A single serine defines an acyl carrier protein, holding the arm that ferries acyl chains between enzymes. Our target is one such protein, from Streptosporangiaceae, and the serine lies in a largely helical site where a nanobody is modelled to bind. All structures and effects on binding here are model predictions, and experiments might show something different.

The target sequence: MQKFTLDDLKRVVGKCLGASEAAELTEESADTPFEKLGLDSLARYEVVTVIQEELRLPIPDDDVDQMATARMVLDYVNGRLAGVAP

The starting nanobody: EVQLVESGGGLVQAGESLRLSCAASGSIANFQMLGWYRQPPGKQREGVAAILKGGTTLYAESVKGRFAISKANAKNTVYLQMNSLRPEDTAVYYCKVYIGGEFYWGQGTQVTVSS

Computed backbone of the complex, before any changes:
């Protein structure tokens, strides 16, 4: 069973956007809306696009719109991975 | 490996239009994401527009209704139509593609909008 961690998300954000953006993501900011961390909707879609490619996990655009925080992304991805991998 | 070359930048006056082109050295038909980014003078690079794999287009709020992203697969080219340009649109504009699990960037083209 595969688990997608906060460290994994920080790596993806670093790949897409850069180290300063990745540094905004911490356990303390996991429930902070992305827009308050300076991560707009275009940045969110880029990050989720990389997640989809790396994990081979299709994510509908409507679901991306609802993932406003790092915790929501982690919960969504891990929920999908648990449902895919028995 | 994909090489990207931007063109179409220049000096224009506020209210005018420009069309940027980004020519790719190989096929971009199987892209995961195509995008335009810009770096204003003295500021961090920011996203401008993107096309997702499924065809959805995305725009930064500051350019919605003025800019349009498109592509021509037969020409392996991504475009950015920029209308109603403002001085704050002044930046180096970069093409970026995500394909085959890798990001590729162009070298940038300067757009300068004078009042």
């Amino acid at each position: 069973m595969q688990k997608f961690t906060l460290d994994d998300l920080k790596r993806v954000v670093g790949k897409c956007l850069g180290a300063s953006e990745a540094a905004e993501l911490t356990e303390e900011s996991a429930d902070t809306p992305f827009e308050k961390l300076g991560l707009d909707s275009l940045a969110r879609y880029e990050v989720v696009t990389v997640i989809q490619e790396e994990l081979r996990l299709p994510i509908p655009d409507d679901d991306v719109d609802q993932m406003a925080t790092a915790r929501m992304v982690l919960d969504y991805v891990n929920g999908r991975l648990a449902g895919v991998a028995p | 490996e994909v090489q990207l070359v931007e063109s179409g930048g220049g000096l224009v006056q506020a209210g005018e239009s420009l069309r940027l082109s980004c020519a790719a050295s190989g096929s971009i038909a199987n892209f995961q994401m195509l995008g335009w980014y810009r770096q204003p003078p003295g500021k961090q690079r920011e996203g401008v527009a993107a096309i997702l794999k499924g065809g959805t287009t995305l725009y930064a709020e500051s350019v919605k209704g003025r800019f349009a992203i498109s592509k021509a697969n037969a020409k392996n080219t991504v475009y950015l139509q920029m209308n109603s340009l403002r001085p704050e649109d002044t930046a180096v504009y970069y093409c970026k593609v995500y394909i085959g699990g890798e990001f590729y960037w162009g070298q940038g083209t300067q757009v300068t909008v004078s009042s």

Residues are numbered sequentially along each chain, with no antibody scheme. At the start, the binder's Met33, Tyr37 and Lys96 gather around the target's Glu46, with its Tyr98 and Phe103 resting nearby and its CDR2 loop lying against the target's Tyr45. Swaps are always in the binder, and each trial is made on, and compared with, the best design so far.

What does Tyr98Lys do in CDR3? It is expected to reduce affinity greatly. The tyrosine lies across the target's Thr49, Val50 and Glu53, whereas with lysine the model finds no reliable binding arrangement. A flexible, charged chain probably cannot replace the broad ring.

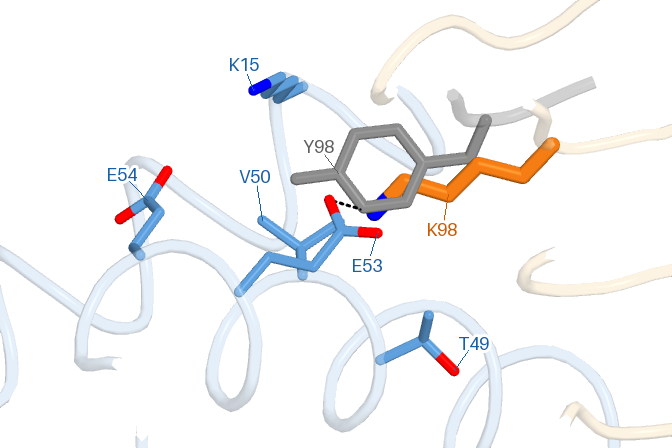
Tyr98Lys near the target's Thr49, Val50 and Glu53, with the old side chain gray, the new one orange and target residues blue. Each close-up shows one of several predicted models, with close polar atoms joined by dashes; the text goes by what most predictions agree on, which may be fewer bonds.

How does Met33Asp fare in CDR1? The expected result is reduced affinity. Methionine rests against the target's Glu46. Aspartate gains a hydrogen bond to the target's Thr49 but brings a negative charge close to Glu46, and repulsion likely outweighs the gain.

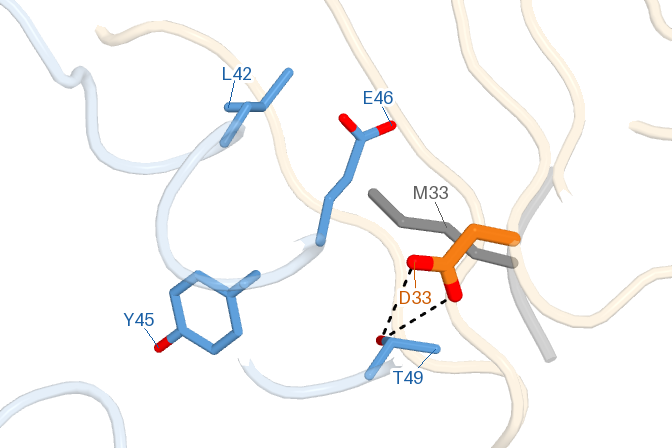
Met33Asp beside the target's Glu46 and Thr49.

Now take Thr56Ser in CDR2 with Lys96Ala in CDR3: what follows? Predicted affinity drops steeply. Thr56 had hydrogen-bonded to the target's Asp61, while Lys96 had bonded to the backbone of its Cys16 and formed a salt bridge with its Glu46. No dependable complex emerges now. Serine keeps a hydroxyl, so the lost lysine is the likelier cause, though neither swap is tested alone.

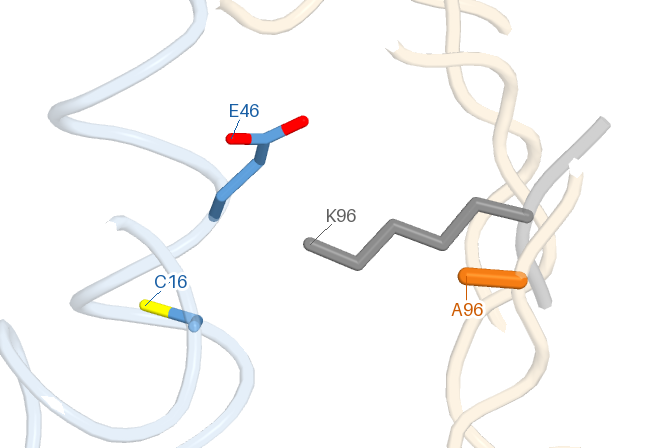
Lys96Ala with the target's Cys16 and Glu46.

What about Leu52Ile and Tyr59Met, both in CDR2? Affinity is expected to stay about the same. Isoleucine leans on the target's Tyr45 as leucine does, and methionine gives up only a faint contact with the target's Leu42.

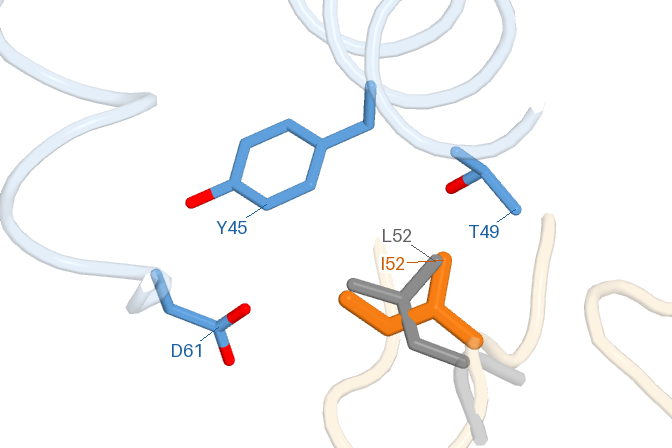
Leu52Ile next to the target's Tyr45.

Does Tyr59Val alone make a difference? The prediction shows little change in affinity. Valine makes no lasting contact, suggesting that the tyrosine's brush with the target's Leu42 contributes little.

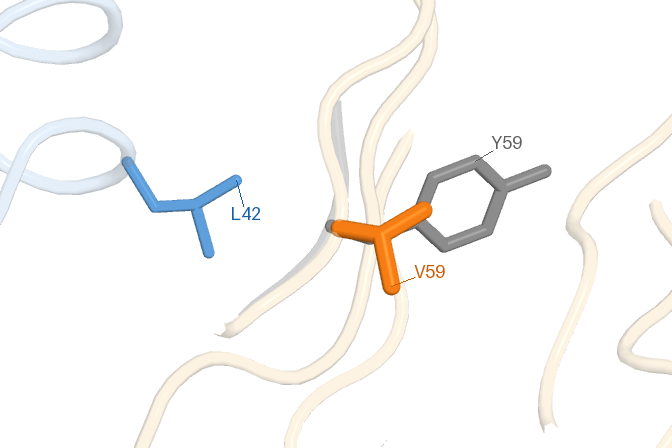
Tyr59Val and the target's Leu42.

Where do Ala50Pro in CDR2 and Phe103His in CDR3 lead? Together they are expected to reduce affinity. Proline sits more firmly on the target's Leu42 than alanine does. However, phenylalanine covers the target's Lys15, Cys16, Glu46 and Val50, while histidine keeps only the first two, and the binder's Lys96 loses its bond to Cys16. The smaller, more polar ring may be responsible, although proline could also strain the backbone.

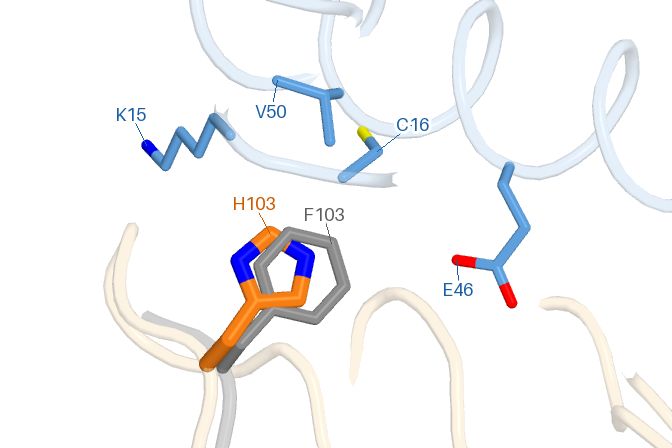
Phe103His among the target's Lys15, Cys16, Glu46 and Val50.

And Tyr59Leu? Predicted affinity is essentially unchanged. Like methionine and valine, leucine forms no stable contact with the target, so this position appears peripheral.

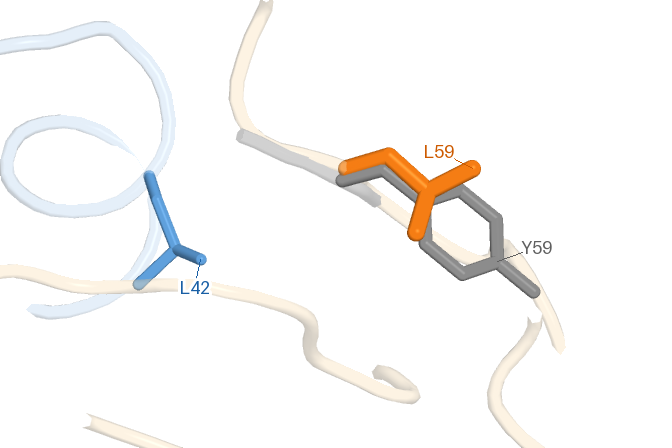
Tyr59Leu and the target's Leu42.

What happens when Tyr59Asp accompanies Tyr98Ser? A large reduction in affinity is expected. Neither new side chain stays in touch with the target, leaving its Thr49, Val50 and Glu53 without their tyrosine cover. Since position 59 has tolerated other swaps, position 98 is the main suspect, though the added negative charge could contribute.

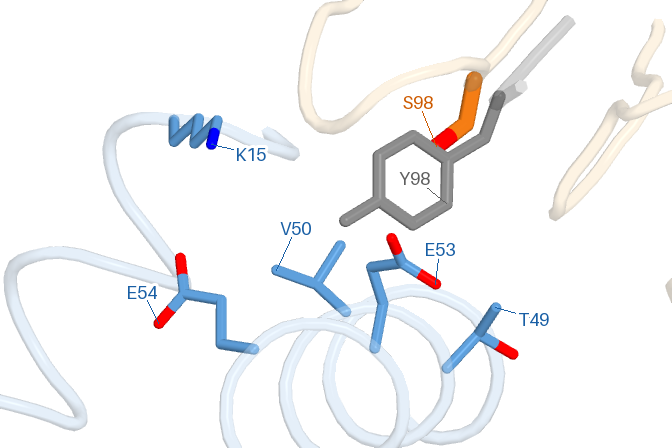
Tyr98Ser facing the target's Thr49, Val50 and Glu53.

How does the binder respond to Met33Phe in CDR1 and Gly54Thr in CDR2? The pair is expected to enhance affinity, making this the best design so far. Phenylalanine takes over methionine's place against the target's Glu46, and threonine hydrogen-bonds to the target's Asp61, where glycine offered nothing. The binder's Gln44 also bonds to the target's Ser20, and its Ala50 settles onto the target's Leu42. A firmer ring and an added polar anchor may both help.

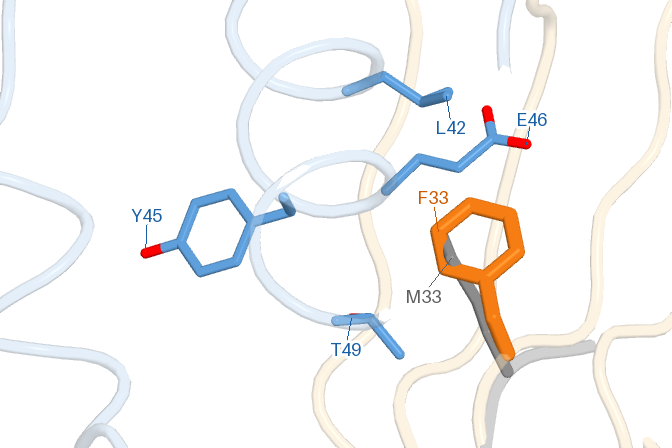
Met33Phe near the target's Tyr45, Glu46 and Thr49.

With those swaps kept, what comes of Leu58Pro in CDR2 and Phe103Lys? They are expected to reduce affinity. Proline still meets the target's Tyr45, but lysine trades the ring's broad coverage for a hydrogen bond to the backbone of the target's Lys15. New contacts appear elsewhere, while others with the target's Leu42 and Ser20 vanish. Losing the ring is a plausible cause, but proline may share the blame.

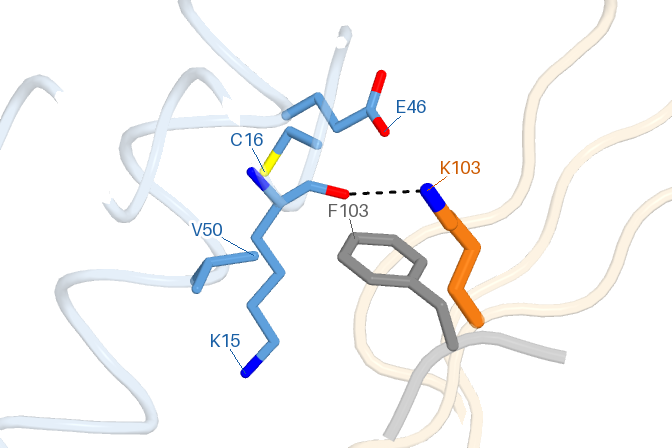
Phe103Lys by the target's Lys15, Cys16, Glu46 and Val50.

What is the effect of Phe33Arg with Thr54His? Expected affinity goes down. Arginine forms a salt bridge with the target's Glu46 and bonds to the backbone of its Leu42. Meanwhile, histidine drops the bond to the target's Asp61, and the binder's Tyr37 and Ala50 come away from Leu42. An attractive charge pair apparently does not offset these losses.

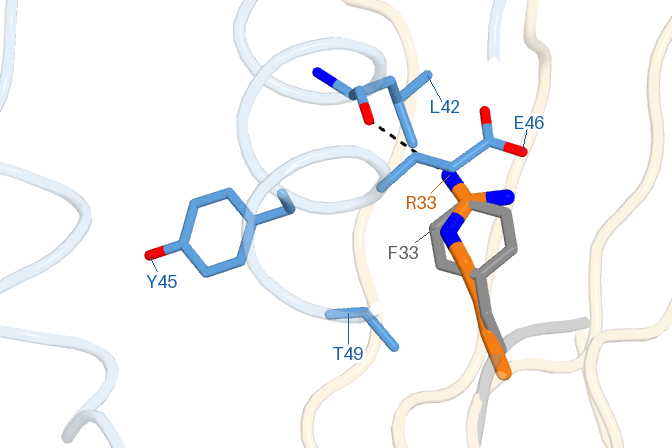
Phe33Arg near the target's Leu42 and Glu46.

How about Ala50Thr by itself? This swap is expected to reduce affinity. Alanine nestles against the target's Leu42, whereas threonine only grazes it. The binder's Tyr37 also loses that contact, though its Leu58 gains one. A branched, polar side chain seems a poor fit beside this nonpolar residue.

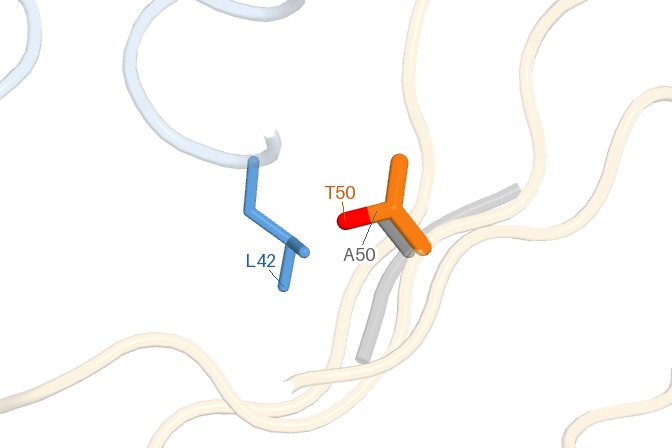
Ala50Thr beside the target's Leu42.

What does Leu52Ile do alone on the current design? It is expected to enhance affinity, and the result becomes the best design so far. Both side chains rest on the target's Tyr45, so the contacts do not explain the gain. The same swap made no clear difference alongside Tyr59Met, so its value may depend on the surrounding sequence.

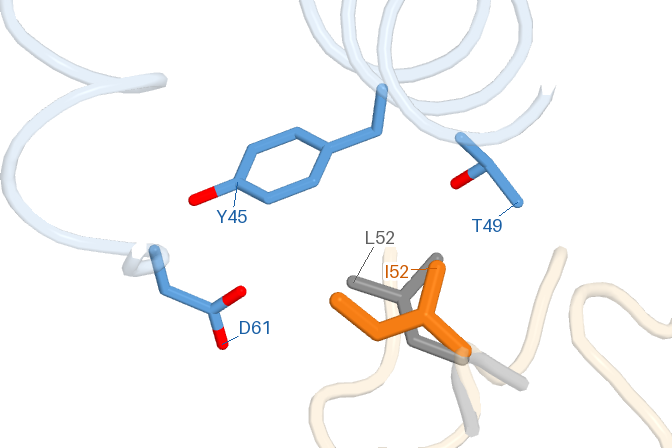
Leu52Ile against the target's Tyr45.

What follows from Gln32Glu and Phe33Ala in CDR1? Affinity is expected to fall sharply. The original pair lies against the target's Glu53 and Glu46, and the new design has no convincing bound position. Glutamate may be repelled by Glu53 while alanine leaves a gap, but the two effects cannot be separated.

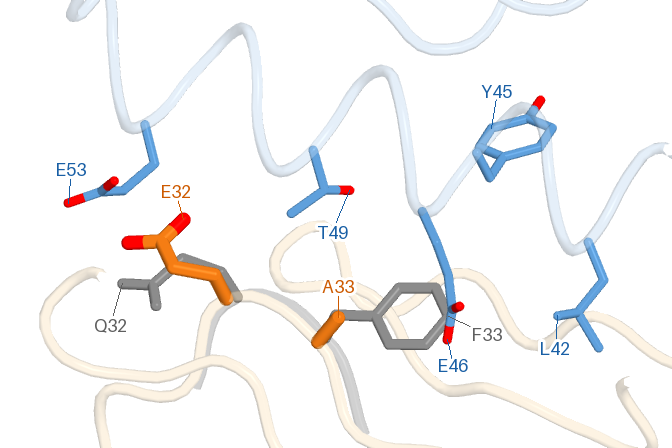
Gln32Glu and Phe33Ala near the target's Glu46 and Glu53.

Where do Leu58Ile and Tyr98Arg take the design? They are expected to reduce affinity substantially. Isoleucine preserves leucine's contacts with the target's Leu42 and Tyr45. Arginine makes a salt bridge with the target's Glu53, but the binder's Lys53 loses its own bridge to that residue. Arginine also approaches the positive charge of the target's Lys15 and abandons the tyrosine's packing, again suggesting that this spot needs a ring.

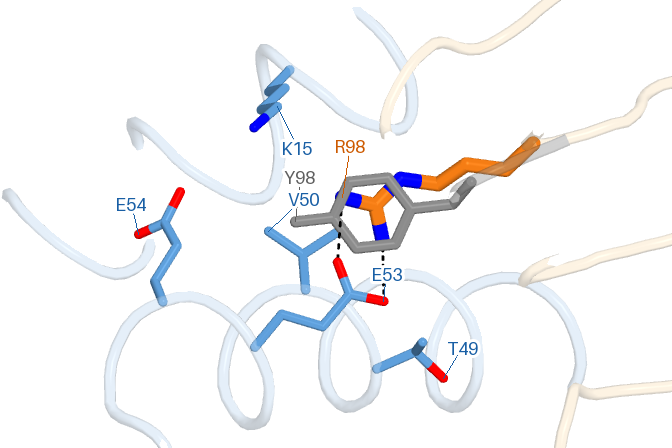
Tyr98Arg near the target's Lys15, Val50 and Glu53.

How do Gln32Ala in CDR1 and Gly101Leu in CDR3 turn out? Enhanced affinity is expected, and both are carried forward in the best design so far. Alanine retains the contact with the target's Glu53. Where glycine had only a faint contact with the target's Lys15, leucine bonds to it through the backbone and lies along the target's Glu53 and Glu54. Even glutamates offer carbon surface to lean on, which may explain the gain, though alanine's share is unknown.

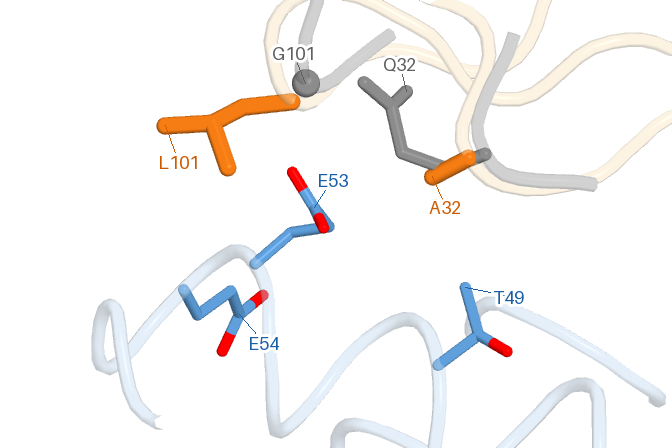
Gln32Ala and Gly101Leu by the target's Glu53 and Glu54.

What if Phe33Leu is paired with Leu101Ser? Predicted affinity declines. Phenylalanine by now reaches the target's Glu46 and Thr49, but leucine reaches only Glu46. Serine loses the backbone bond to the target's Lys15 and the packing on its Glu53 and Glu54. Both swaps cover less surface, which probably accounts for the result.

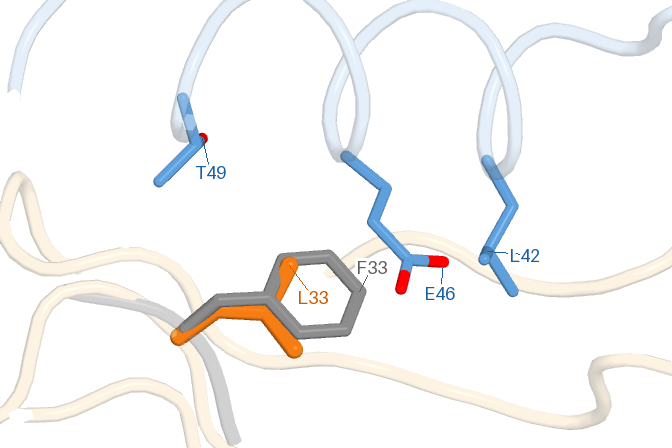
Phe33Leu with the target's Glu46 and Thr49.

What do Ala50Leu and Ile52Phe bring to CDR2? The combination is expected to reduce affinity. Leucine keeps contact with the target's Leu42, and phenylalanine extends from its Tyr45 to its Thr49, yet the binder's Phe103 slips off the target's Glu46. Extra bulk here may disturb the fit farther along the interface.

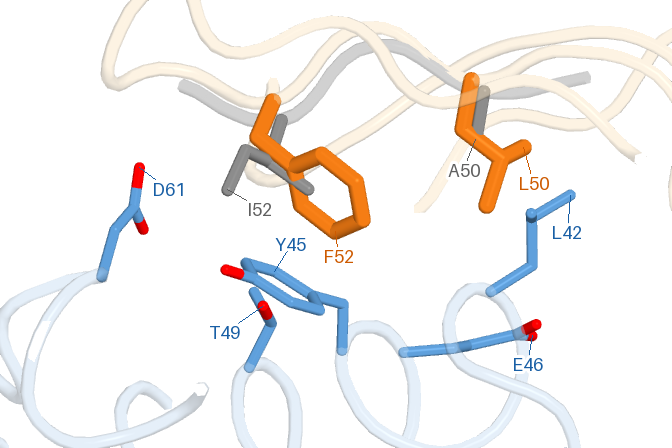
Ala50Leu and Ile52Phe near the target's Leu42, Tyr45 and Thr49.

And how do Thr54Asn and Phe103Tyr compare? Expected affinity holds roughly steady, so they are not adopted. Asparagine keeps the hydrogen bond to the target's Asp61 but loses threonine's packing. Tyrosine preserves phenylalanine's contacts and adds a bond to the target's Glu46. Both seem to retain the chemistry that matters, although opposing effects could cancel.

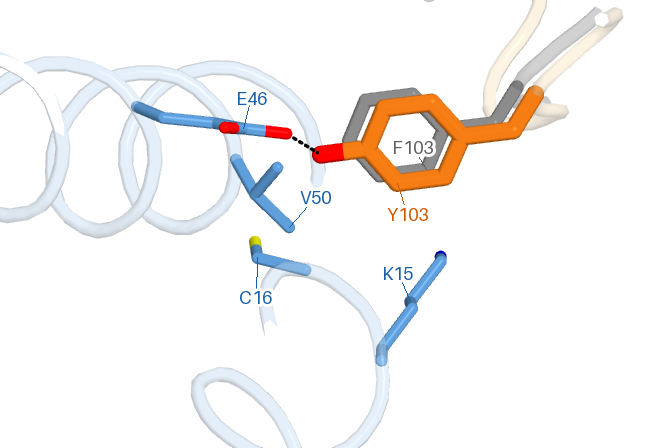
Phe103Tyr among the target's Lys15, Cys16, Glu46 and Val50.

The best design overall carries Gln32Ala, Met33Phe, Leu52Ile, Gly54Thr and Gly101Leu. Its interface is modelled with confidence, and it is expected to bind far more strongly than the starting nanobody.

Its sequence: EVQLVESGGGLVQAGESLRLSCAASGSIANFAFLGWYRQPPGKQREGVAAIIKTGTTLYAESVKGRFAISKANAKNTVYLQMNSLRPEDTAVYYCKVYIGLEFYWGQGTQVTVSS

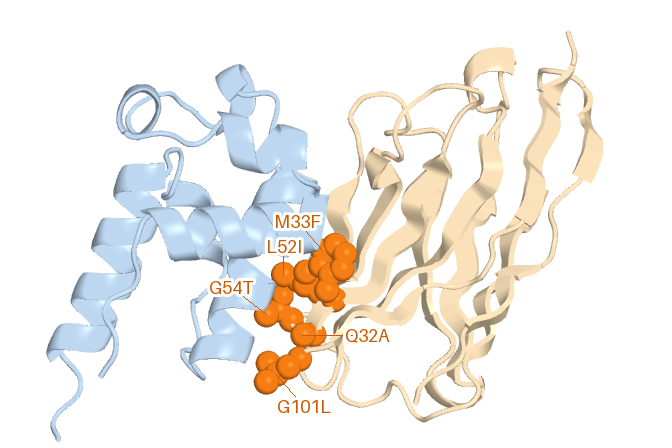
The final complex, with the target pale blue, the binder pale orange and side chains that differ from the start shown as orange spheres.

For this target, the predictions favor aromatic cover around a few polar anchors. The binder's Tyr98 over the target's Val50 and Glu53 has the clearest support, joined by phenylalanine at 33 and phenylalanine or tyrosine at 103, both against the target's Glu46. They favor keeping Lys96 and Tyr37 as polar partners for that glutamate, with neutral hydrogen-bonding side chains at 54 and 56 for the target's Asp61.

Near the target's Leu42 and Tyr45, the predictions prefer a small alanine at binder position 50, isoleucine at 52 and leucine at 58. Leucine at 101, paired with alanine at 32, extends the cover to the target's Glu54, while binder position 59 tolerates several nonpolar side chains. They argue against acidic residues in CDR1 facing the target's glutamates, extra bulk at 50, and trading a well-seated ring for a small or charged side chain, even when that brings a new salt bridge.